# Antibody Fv designs against a helicase associated domain-containing protein

Target, a helicase associated domain-containing protein from Streptomycetaceae (possibly one domain of it): MERARRRERARSSQWTTTWASNLAAARQYAERGGHLDVPRSHVETIDGTAHTLGIFIANQRARRAGLAPERVAELTALGMRWG

Starting Fv, with heavy and light chains each numbered sequentially: VH: QVQLQESGPGLVKPSQTLSLTCTVSAYFTTSIYLDNWIRQHPGKGLEWIGYISSSGSTNYNPSLKSRVTISRDTSKNQFSLKLSSVTAADTAVYYCARLELSKRTLSWGQGTTLTVSS VL: DIQMTQSPSSLSASVGDRVTITCRASQNIGSVLAWYQQKPGKVPKPLIYSADYLQSGVPSRFSGSGSGTDFTLTISSLQPEDVATYFCHQRFDGRGTFGAGTKLELK

The two are predicted to dock like this:
């Protein structure tokens, strides 16, 4: 039980960190040009770390129905075009 | 709705520095925004000068970059343009404009005419 | 550097005509293009964003199309109040380049 709780917290923390990292890359890209119409092949670099932002954005757009409402709101605030 | 108003001297002599300020109405927003300066020469098209973002990042038109500084004073809800070493070619209507990323298009100020003349 | 070539530079048309204005980008900009209308003595007003999305409050006779490098603004039936200069605007590279504009006049 304690081990299962630690694994769930670790997964939750990693998902939050992964989302936060991808959102930060999306934010940097959007701040530069005012849009999230990112080419699928685009890689965004933050502090030397590469993010496959084009793939990330394409995946979120394709899987919109499965996104939590707060994640939809975060991307929409950055100018995400959903349709 | 956000409202923007330009202010500045109207007339500047050649070789001086143009200084303009845009006052933004106080609106609460969670969106990222880009605060732009854009100019329009007499009888001609629009030229983007640059922006300062809500995080303080700047980006400038490469053709103007060596002469442009955009800064902000968030305590006064203002952002400013300085353009150094002006010539008659810098005579234009200067607009400030905000792009809120969630709204995807610019909200424009009314524009202020700046003339460079001896 | 992304250059926007807008054509024609001017045109005259009659009320009821179909009007077409084009912009060509020097490289692929996806759909990151907006259209603005500027009436004499007024500030620019947004018409179209993301190449083909009509801005709220803009009459349905306006439409946009295109992606990549070639973009079109169409007025399906010209009205007298459509006399203006029209600009395309790209933001793909963050620099916000405008086309040179198209001055539309009535015959």
């Amino acid at each position: 039980m304690e081990r299962a709780r630690r694994r769930e917290r670790a997964r939750s923390s990693q998902w939050t960190t992964t989302w936060a990292s991808n959102l930060a890359a999306a934010r940097q890209y959007a701040e530069r040009g005012g849009h999230l119409d990112v080419p699928r092949s685009h890689v965004e670099t933050i502090d030397g770390t590469a993010h496959t932002l084009g793939i990330f954005i394409a995946n979120q757009r394709a899987r919109r129905a499965g996104l939590a409402p707060e994640r939809v709101a975060e991307l929409t605030a950055l100018g995400m075009r959903w349709g | 709705q956000v409202q923007l108003q330009e202010s500045g001297p109207g007339l500047v002599k050649p070789s001086q520095t143009l200084s303009l300020t845009c006052t933004v109405s106080a609106y609460f927003t969670t969106s990222i925004y880009l605060d732009n300066w854009i100019r329009q020469h007499p009888g001609k098209g629009l030229e983007w000068i640059g922006y300062i973002s809500s995080s303080g990042s700047t980006n400038y038109n490469p053709s103007l970059k060596s002469r442009v500084t955009i800064s902000r004073d968030t305590s006064k809800n203002q952002f400013s343009l300085k353009l150094s070493s002006v010539t008659a070619a810098d005579t234009a209507v200067y607009y400030c404009a905000r792009l809120e990323l969630s709204k995807r298009t610019l909200s424009w100020g009314q524009g202020t005419t700046l003339t460079v003349s001896s | 550097d992304i250059q926007m070539t807008q054509s024609p530079s001017s045109l005259s048309a009659s009320v009821g005509d179909r009007v077409t204005i084009t912009c060509r980008a020097s490289q692929n900009i996806g759909s990151v293009l907006a259209w603005y209308q500027q009436k004499p003595g007024k500030v620019p007003k947004p018409l179209i964003y993301s190449a083909d999305y009509l801005q709220s409050g803009v009459p349905s006779r306006f439409s946009g199309s295109g992606s990549g490098t070639d973009f079109t603004l169409t007025i399906s039936s010209l009205q007298p109040e459509d006399v203006a200069t029209y600009f395309c605007h790209q933001r793909f590279d963050g620099r916000g380049t405008f086309g040179a504009g198209t001055k539309l006049e009535l015959k």

Every structure and binding effect described here is computed rather than measured.

Design 1. Heavy I32W with light G94D. Heavy I32 rests against target R27 and L78; light G94 grazes target R32 and G33. Binding is expected to be weaker than for the starting Fv, which remains the reference. The tryptophan adds target A77 and the aspartate meets R32, but heavy R104 loses its hydrogen bond to the target M80 backbone, perhaps because added bulk shifts the fit.

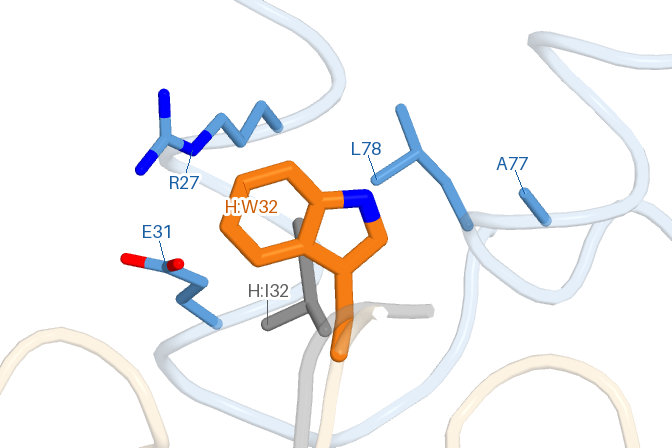
Heavy I32W near target R27, E31, A77 and L78, with the old side chain gray, the new orange and target residues blue. The close-ups each come from a single predicted structure, whose polar contacts are dashed; the text goes by what most predictions agree on, which may be fewer bonds.

Design 2. Heavy S55D with light F92L. The serine hydrogen-bonds to target E31; the phenylalanine lies against target P39. The pair badly hurts predicted binding, and no reliable complex emerges. Repulsion between the aspartate and E31 is a plausible cause.

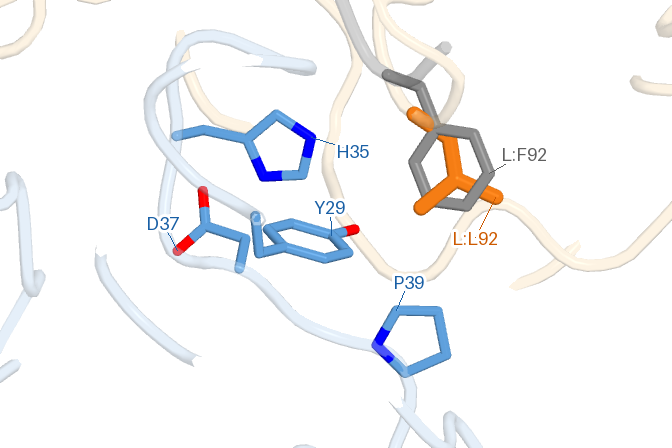
Light F92L near target Y29, H35, D37 and P39.

Design 3. Heavy S57T with light F92L. The serine skims target E31, and the phenylalanine contacts target P39. The modelled hold is about unchanged, so the reference stays. Leucine keeps P39, while threonine makes no lasting contact. This points to heavy S55D as the problem in design 2.

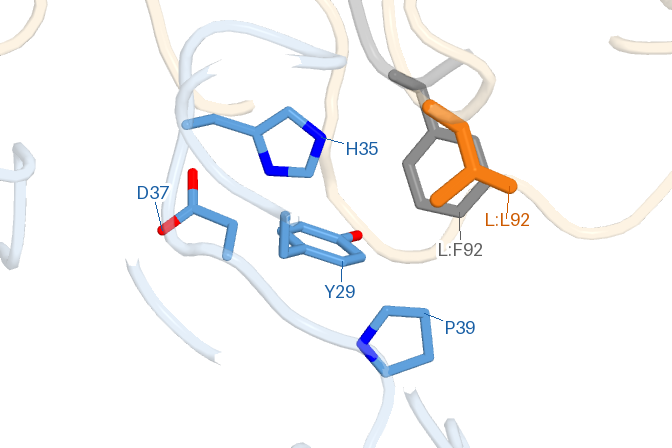
Light F92L beside target H35, D37 and P39.

Design 4. Heavy S55G with light Y53S. The serine bonds to target E31, the tyrosine to target R81 and the G83 backbone. The predicted interaction roughly equals that of the reference, which stays. Those hydrogen bonds vanish, possibly offset by new contacts, including a backbone bond between heavy I32 and target A77.

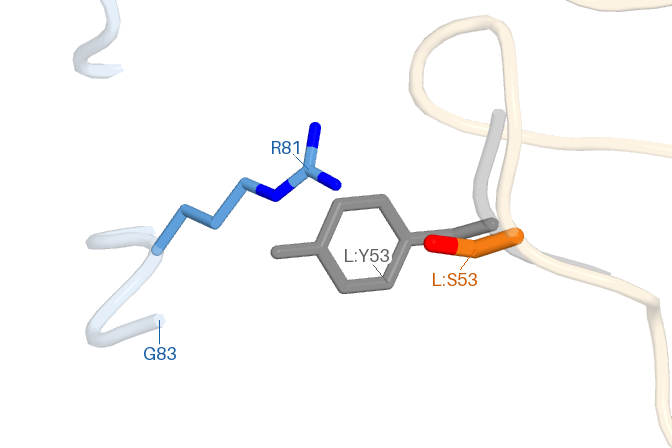
Light Y53S near target R81 and G83.

Design 5. Heavy I32Y with light G30R. The isoleucine contacts target R27 and L78; the glycine has no steady partner. Computed binding increases, and this becomes the reference. Tyrosine adds target A77, while arginine lies along target D37 and P39 and forms a salt bridge with D37. Pairing with that acidic loop residue likely helps, though neither change is isolated.

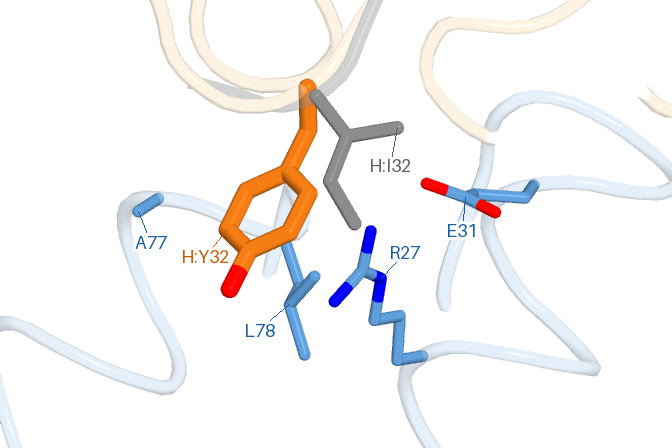
Heavy I32Y near target R27, E31, A77 and L78.

Design 6. Heavy S54N with light R91G. In the reference, the serine hydrogen-bonds to target E31 and the arginine to the target G34 backbone. One would expect this variant to bind more weakly. Both bonds disappear, and new ones from neighboring heavy serines to E31 apparently cannot compensate.

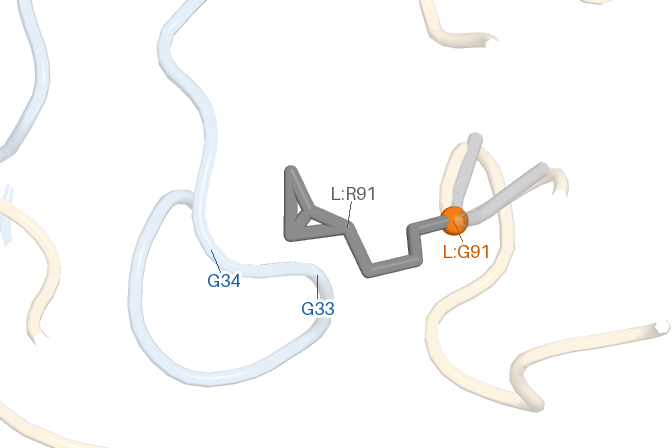
Light R91G near target G33 and G34.

Design 7. Heavy L34V/S55A. The leucine leans on target E31 and the serine hydrogen-bonds to it. The changes hurt predicted binding. Valine keeps its contact, but alanine cannot make the bond, and heavy Y51 releases the E31 backbone. Since design 4 tolerates losing the serine, the combined losses may be what matters.

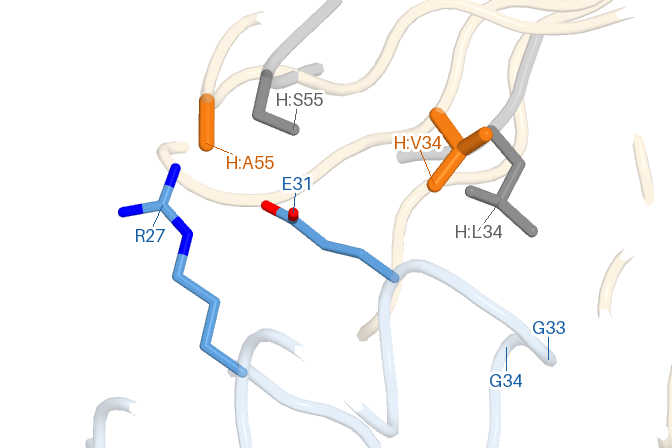
Heavy L34V/S55A near target R27, E31, G33 and G34.

Design 8. Heavy L34Y with light S31D. The leucine contacts target E31; the serine's backbone bonds to target D37. The modelled hold is much weaker, with no dependable pose. Aspartate may repel D37, or tyrosine may fit poorly.

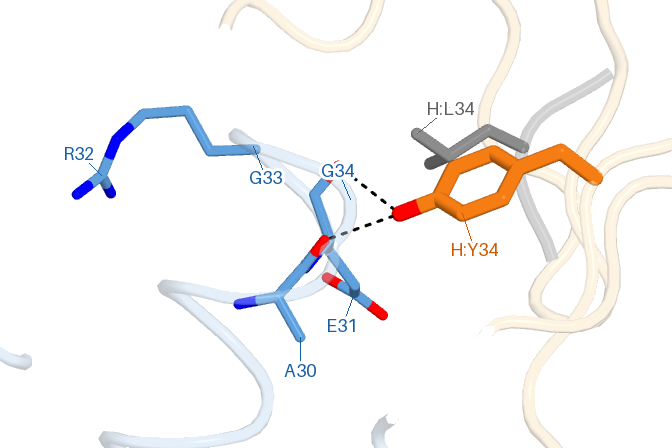
Heavy L34Y beside target A30 through G34.

Design 9. Heavy L101V with light S50G. The leucine nestles among target A30, G34 and L78; the serine touches target R81. Relative to the reference, the predicted interaction weakens. The shorter valine misses A30 and glycine hardly reaches R81, suggesting a cost from looser packing.

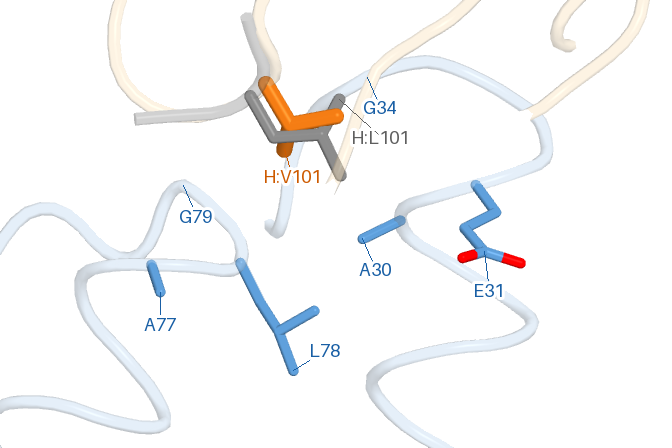
Heavy L101V near target A30, G34 and L78.

Design 10. Heavy L101D with light R91L. Heavy L101 contacts target A30, G34 and L78; light R91 bonds to the G34 backbone. Computed binding drops sharply, and the complex cannot be placed reliably. A charge on a nonpolar patch and a lost hydrogen-bond donor could both contribute.

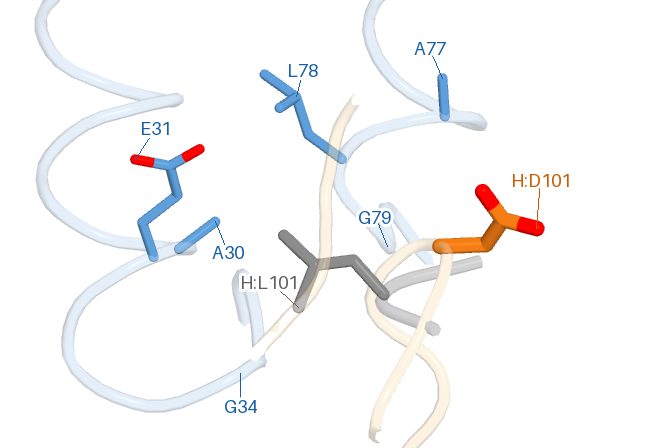
Heavy L101D, laid onto the earlier design's pose, near target A30, G34 and L78.

Design 11. Heavy Y51W/S53R. The tyrosine bonds to the backbone of target E31 and R32; the serine brushes E31. Far weaker binding is expected. The new arginine forms a salt bridge with E31, but tryptophan loses the backbone bonds, and heavy S54 and S55 both release E31. One ion pair seems a poor substitute for that network.

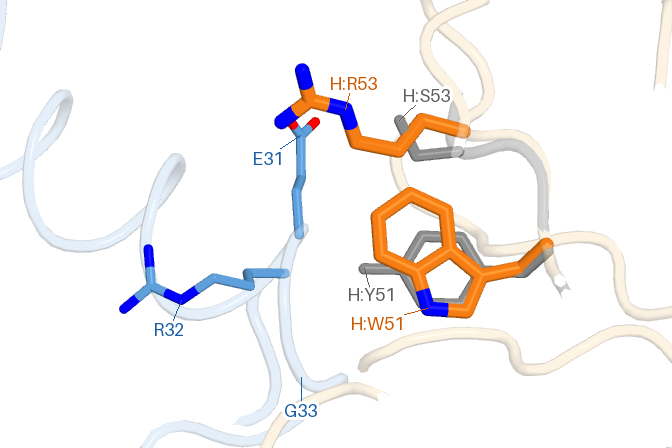
Heavy Y51W/S53R near target E31, R32 and G33.

Design 12. Light V32P/R91G. The valine contacts target H35 and D37; the arginine bonds to target G34. The pair hurts modelled binding. Proline keeps only H35, to which the glycine backbone now bonds. Light R30 also loses its salt bridge to D37, so the grip on this loop probably loosens.

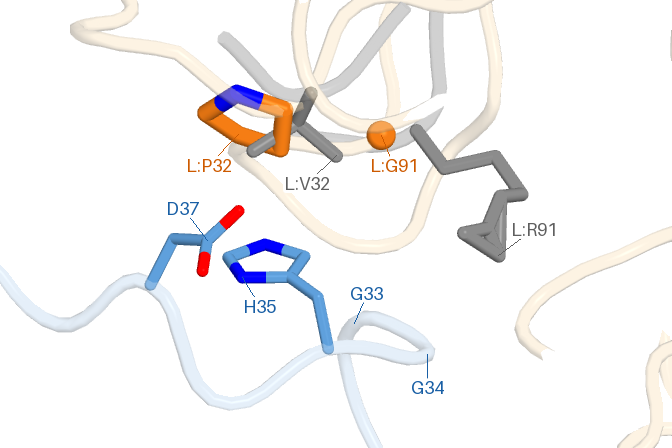
Light V32P/R91G near target G33, G34, H35 and D37.

Design 13. Heavy Y32D/L99M. The tyrosine spans target R27, A77 and L78; the leucine sits on target G34. The predicted hold is weaker. Aspartate pairs with R27 but gives up the ring's packing, and methionine only skims target G33 and G34. Surface coverage appears worth more than the added salt bridge.

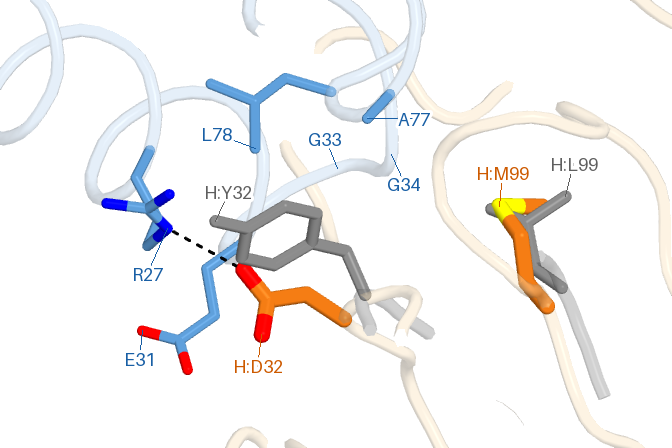
Heavy Y32D/L99M near target R27, G33, G34, A77 and L78.

Design 14. Heavy S53R/R104Q. The serine grazes target E31; heavy R104 bonds to the target G79 and M80 backbone and touches R81. The predicted interaction is stronger, making this the reference. Heavy R53 bonds to the target E31 and R32 backbone, while glutamine bonds to the target G34 backbone and contacts H35 and G79. These main-chain bonds may explain the gain. Unlike design 11, this variant retains heavy Y51.

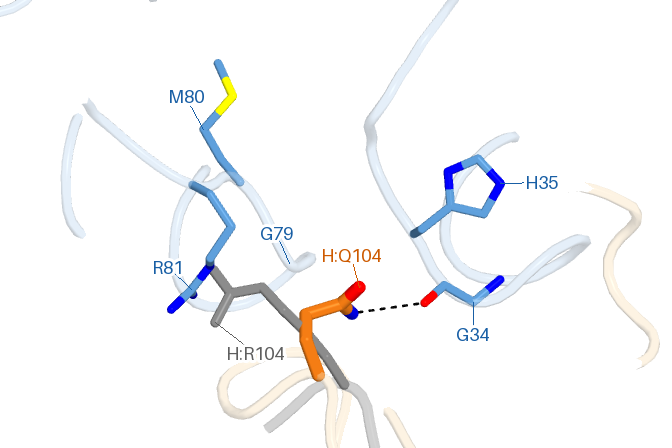
Heavy R104Q near target G34, H35, G79, M80 and R81.

Design 15. Heavy L34Q with light F92Y. The leucine now only brushes target E31 and G34; the phenylalanine contacts target H35 and P39. Computed binding rises, and both changes enter the reference. Glutamine lightly borders target E31 through G34, and tyrosine keeps H35 but loses P39. These contacts explain little, although heavy Y32 regains target A77 and the light S50 backbone bonds to target R81.

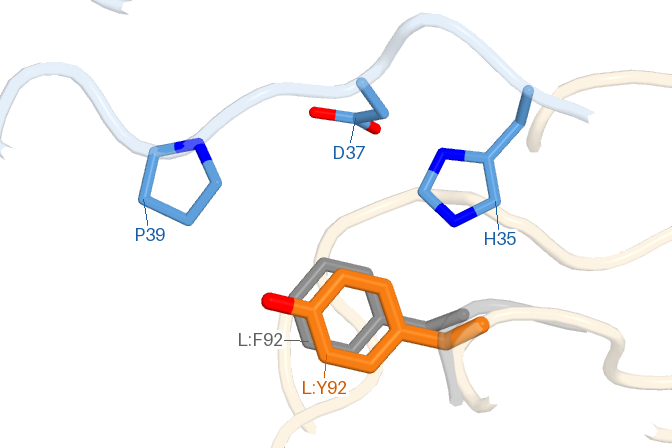
Light F92Y near target H35, D37 and P39.

Design 16. Heavy Y32I with light R30G. The tyrosine bonds to target R27 and covers E31, A77 and L78; the arginine pairs with target D37. One would expect weaker binding than for the reference. Isoleucine retains only E31 and the salt bridge disappears, supporting the joint value of the changes from design 5.

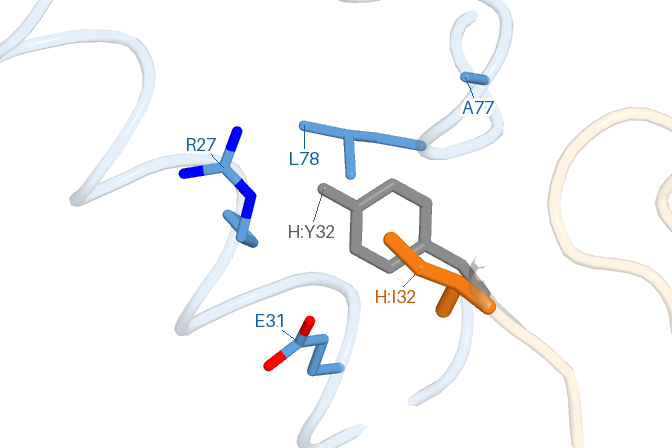
Heavy Y32I near target R27, E31, A77 and L78.

Design 17. Heavy R53H with light R30P. Heavy R53 bonds to the target E31 and R32 backbone; light R30 engages target D37 and P39. The changes hurt predicted binding. Histidine merely rests on E31 and proline scarcely reaches D37. Heavy Q34 and Y51 take up backbone bonds, so the missing salt bridge may be the greater cost.

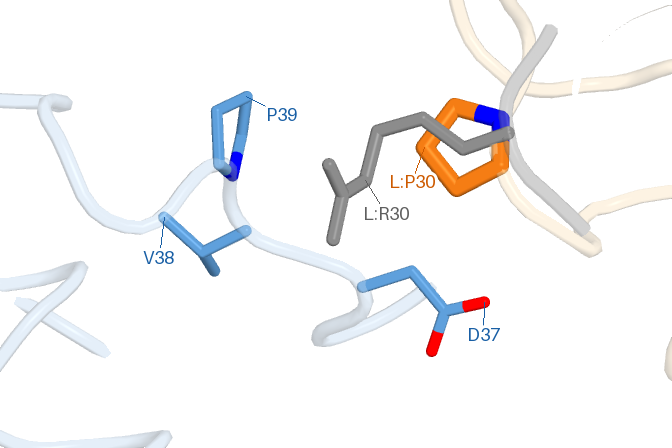
Light R30P near target D37, V38 and P39.

Design 18. Heavy Q34W with light R91H. The glutamine skims target E31 through G34; the arginine bonds to the G34 backbone. The modelled hold is essentially unchanged, and the reference stays. Tryptophan covers target R32 through G34 without evident benefit. Histidine preserves the G34 bond, which may be why it is tolerated.

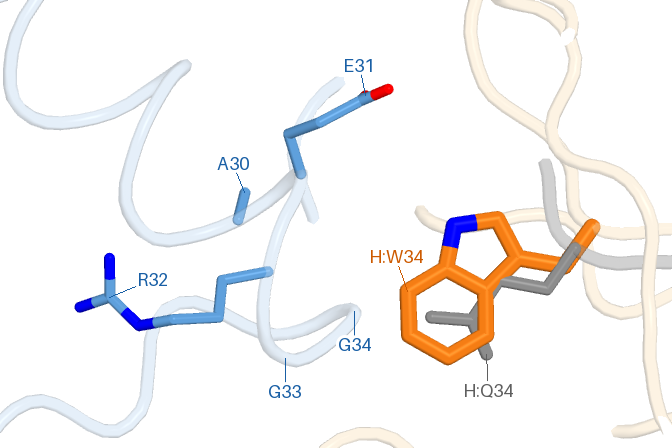
Heavy Q34W beside target A30 through G34.

The best overall is design 15, predicted to bind far better than the start. It carries heavy I32Y/L34Q/S53R/R104Q and light G30R/F92Y.

Final Fv: VH: QVQLQESGPGLVKPSQTLSLTCTVSAYFTTSYYQDNWIRQHPGKGLEWIGYIRSSGSTNYNPSLKSRVTISRDTSKNQFSLKLSSVTAADTAVYYCARLELSKQTLSWGQGTTLTVSS VL: DIQMTQSPSSLSASVGDRVTITCRASQNIRSVLAWYQQKPGKVPKPLIYSADYLQSGVPSRFSGSGSGTDFTLTISSLQPEDVATYFCHQRYDGRGTFGAGTKLELK

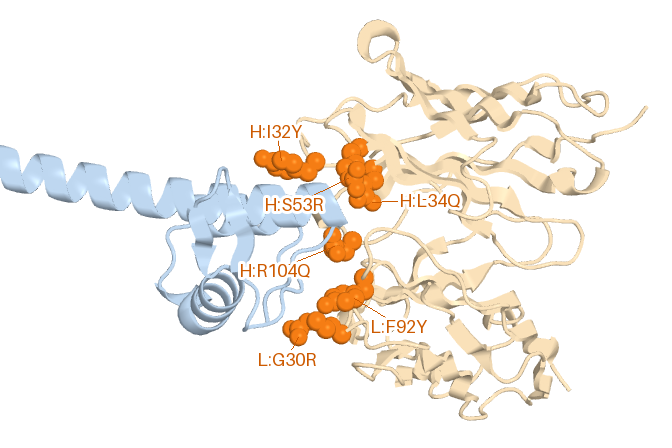
The final complex, with the target pale blue, the binder pale orange and side chains that differ from the start as orange spheres.

The predictions favor a binder that covers the target's helical patch at R27, A30, A77 and L78, here with tyrosine at heavy 32 and leucine at heavy 101. They also favor hydrogen-bond donors facing the backbone of target E31 through G34: arginine at heavy 53 with tyrosine kept at heavy 51, glutamine at heavy 104, and arginine or histidine at light 91. Along the adjoining target loop, the preferred partners are arginine at light 30 for D37, and valine at light 32 and tyrosine at light 92 for H35. Heavy 34 accepts glutamine or tryptophan but follows no simple size rule.

Because changes come in pairs, individual preferences remain inferences. With that limit, the predictions disfavor acidic residues beside target E31 or D37, short or acidic replacements on the helical patch, and salt bridges gained at the expense of packing or several hydrogen bonds.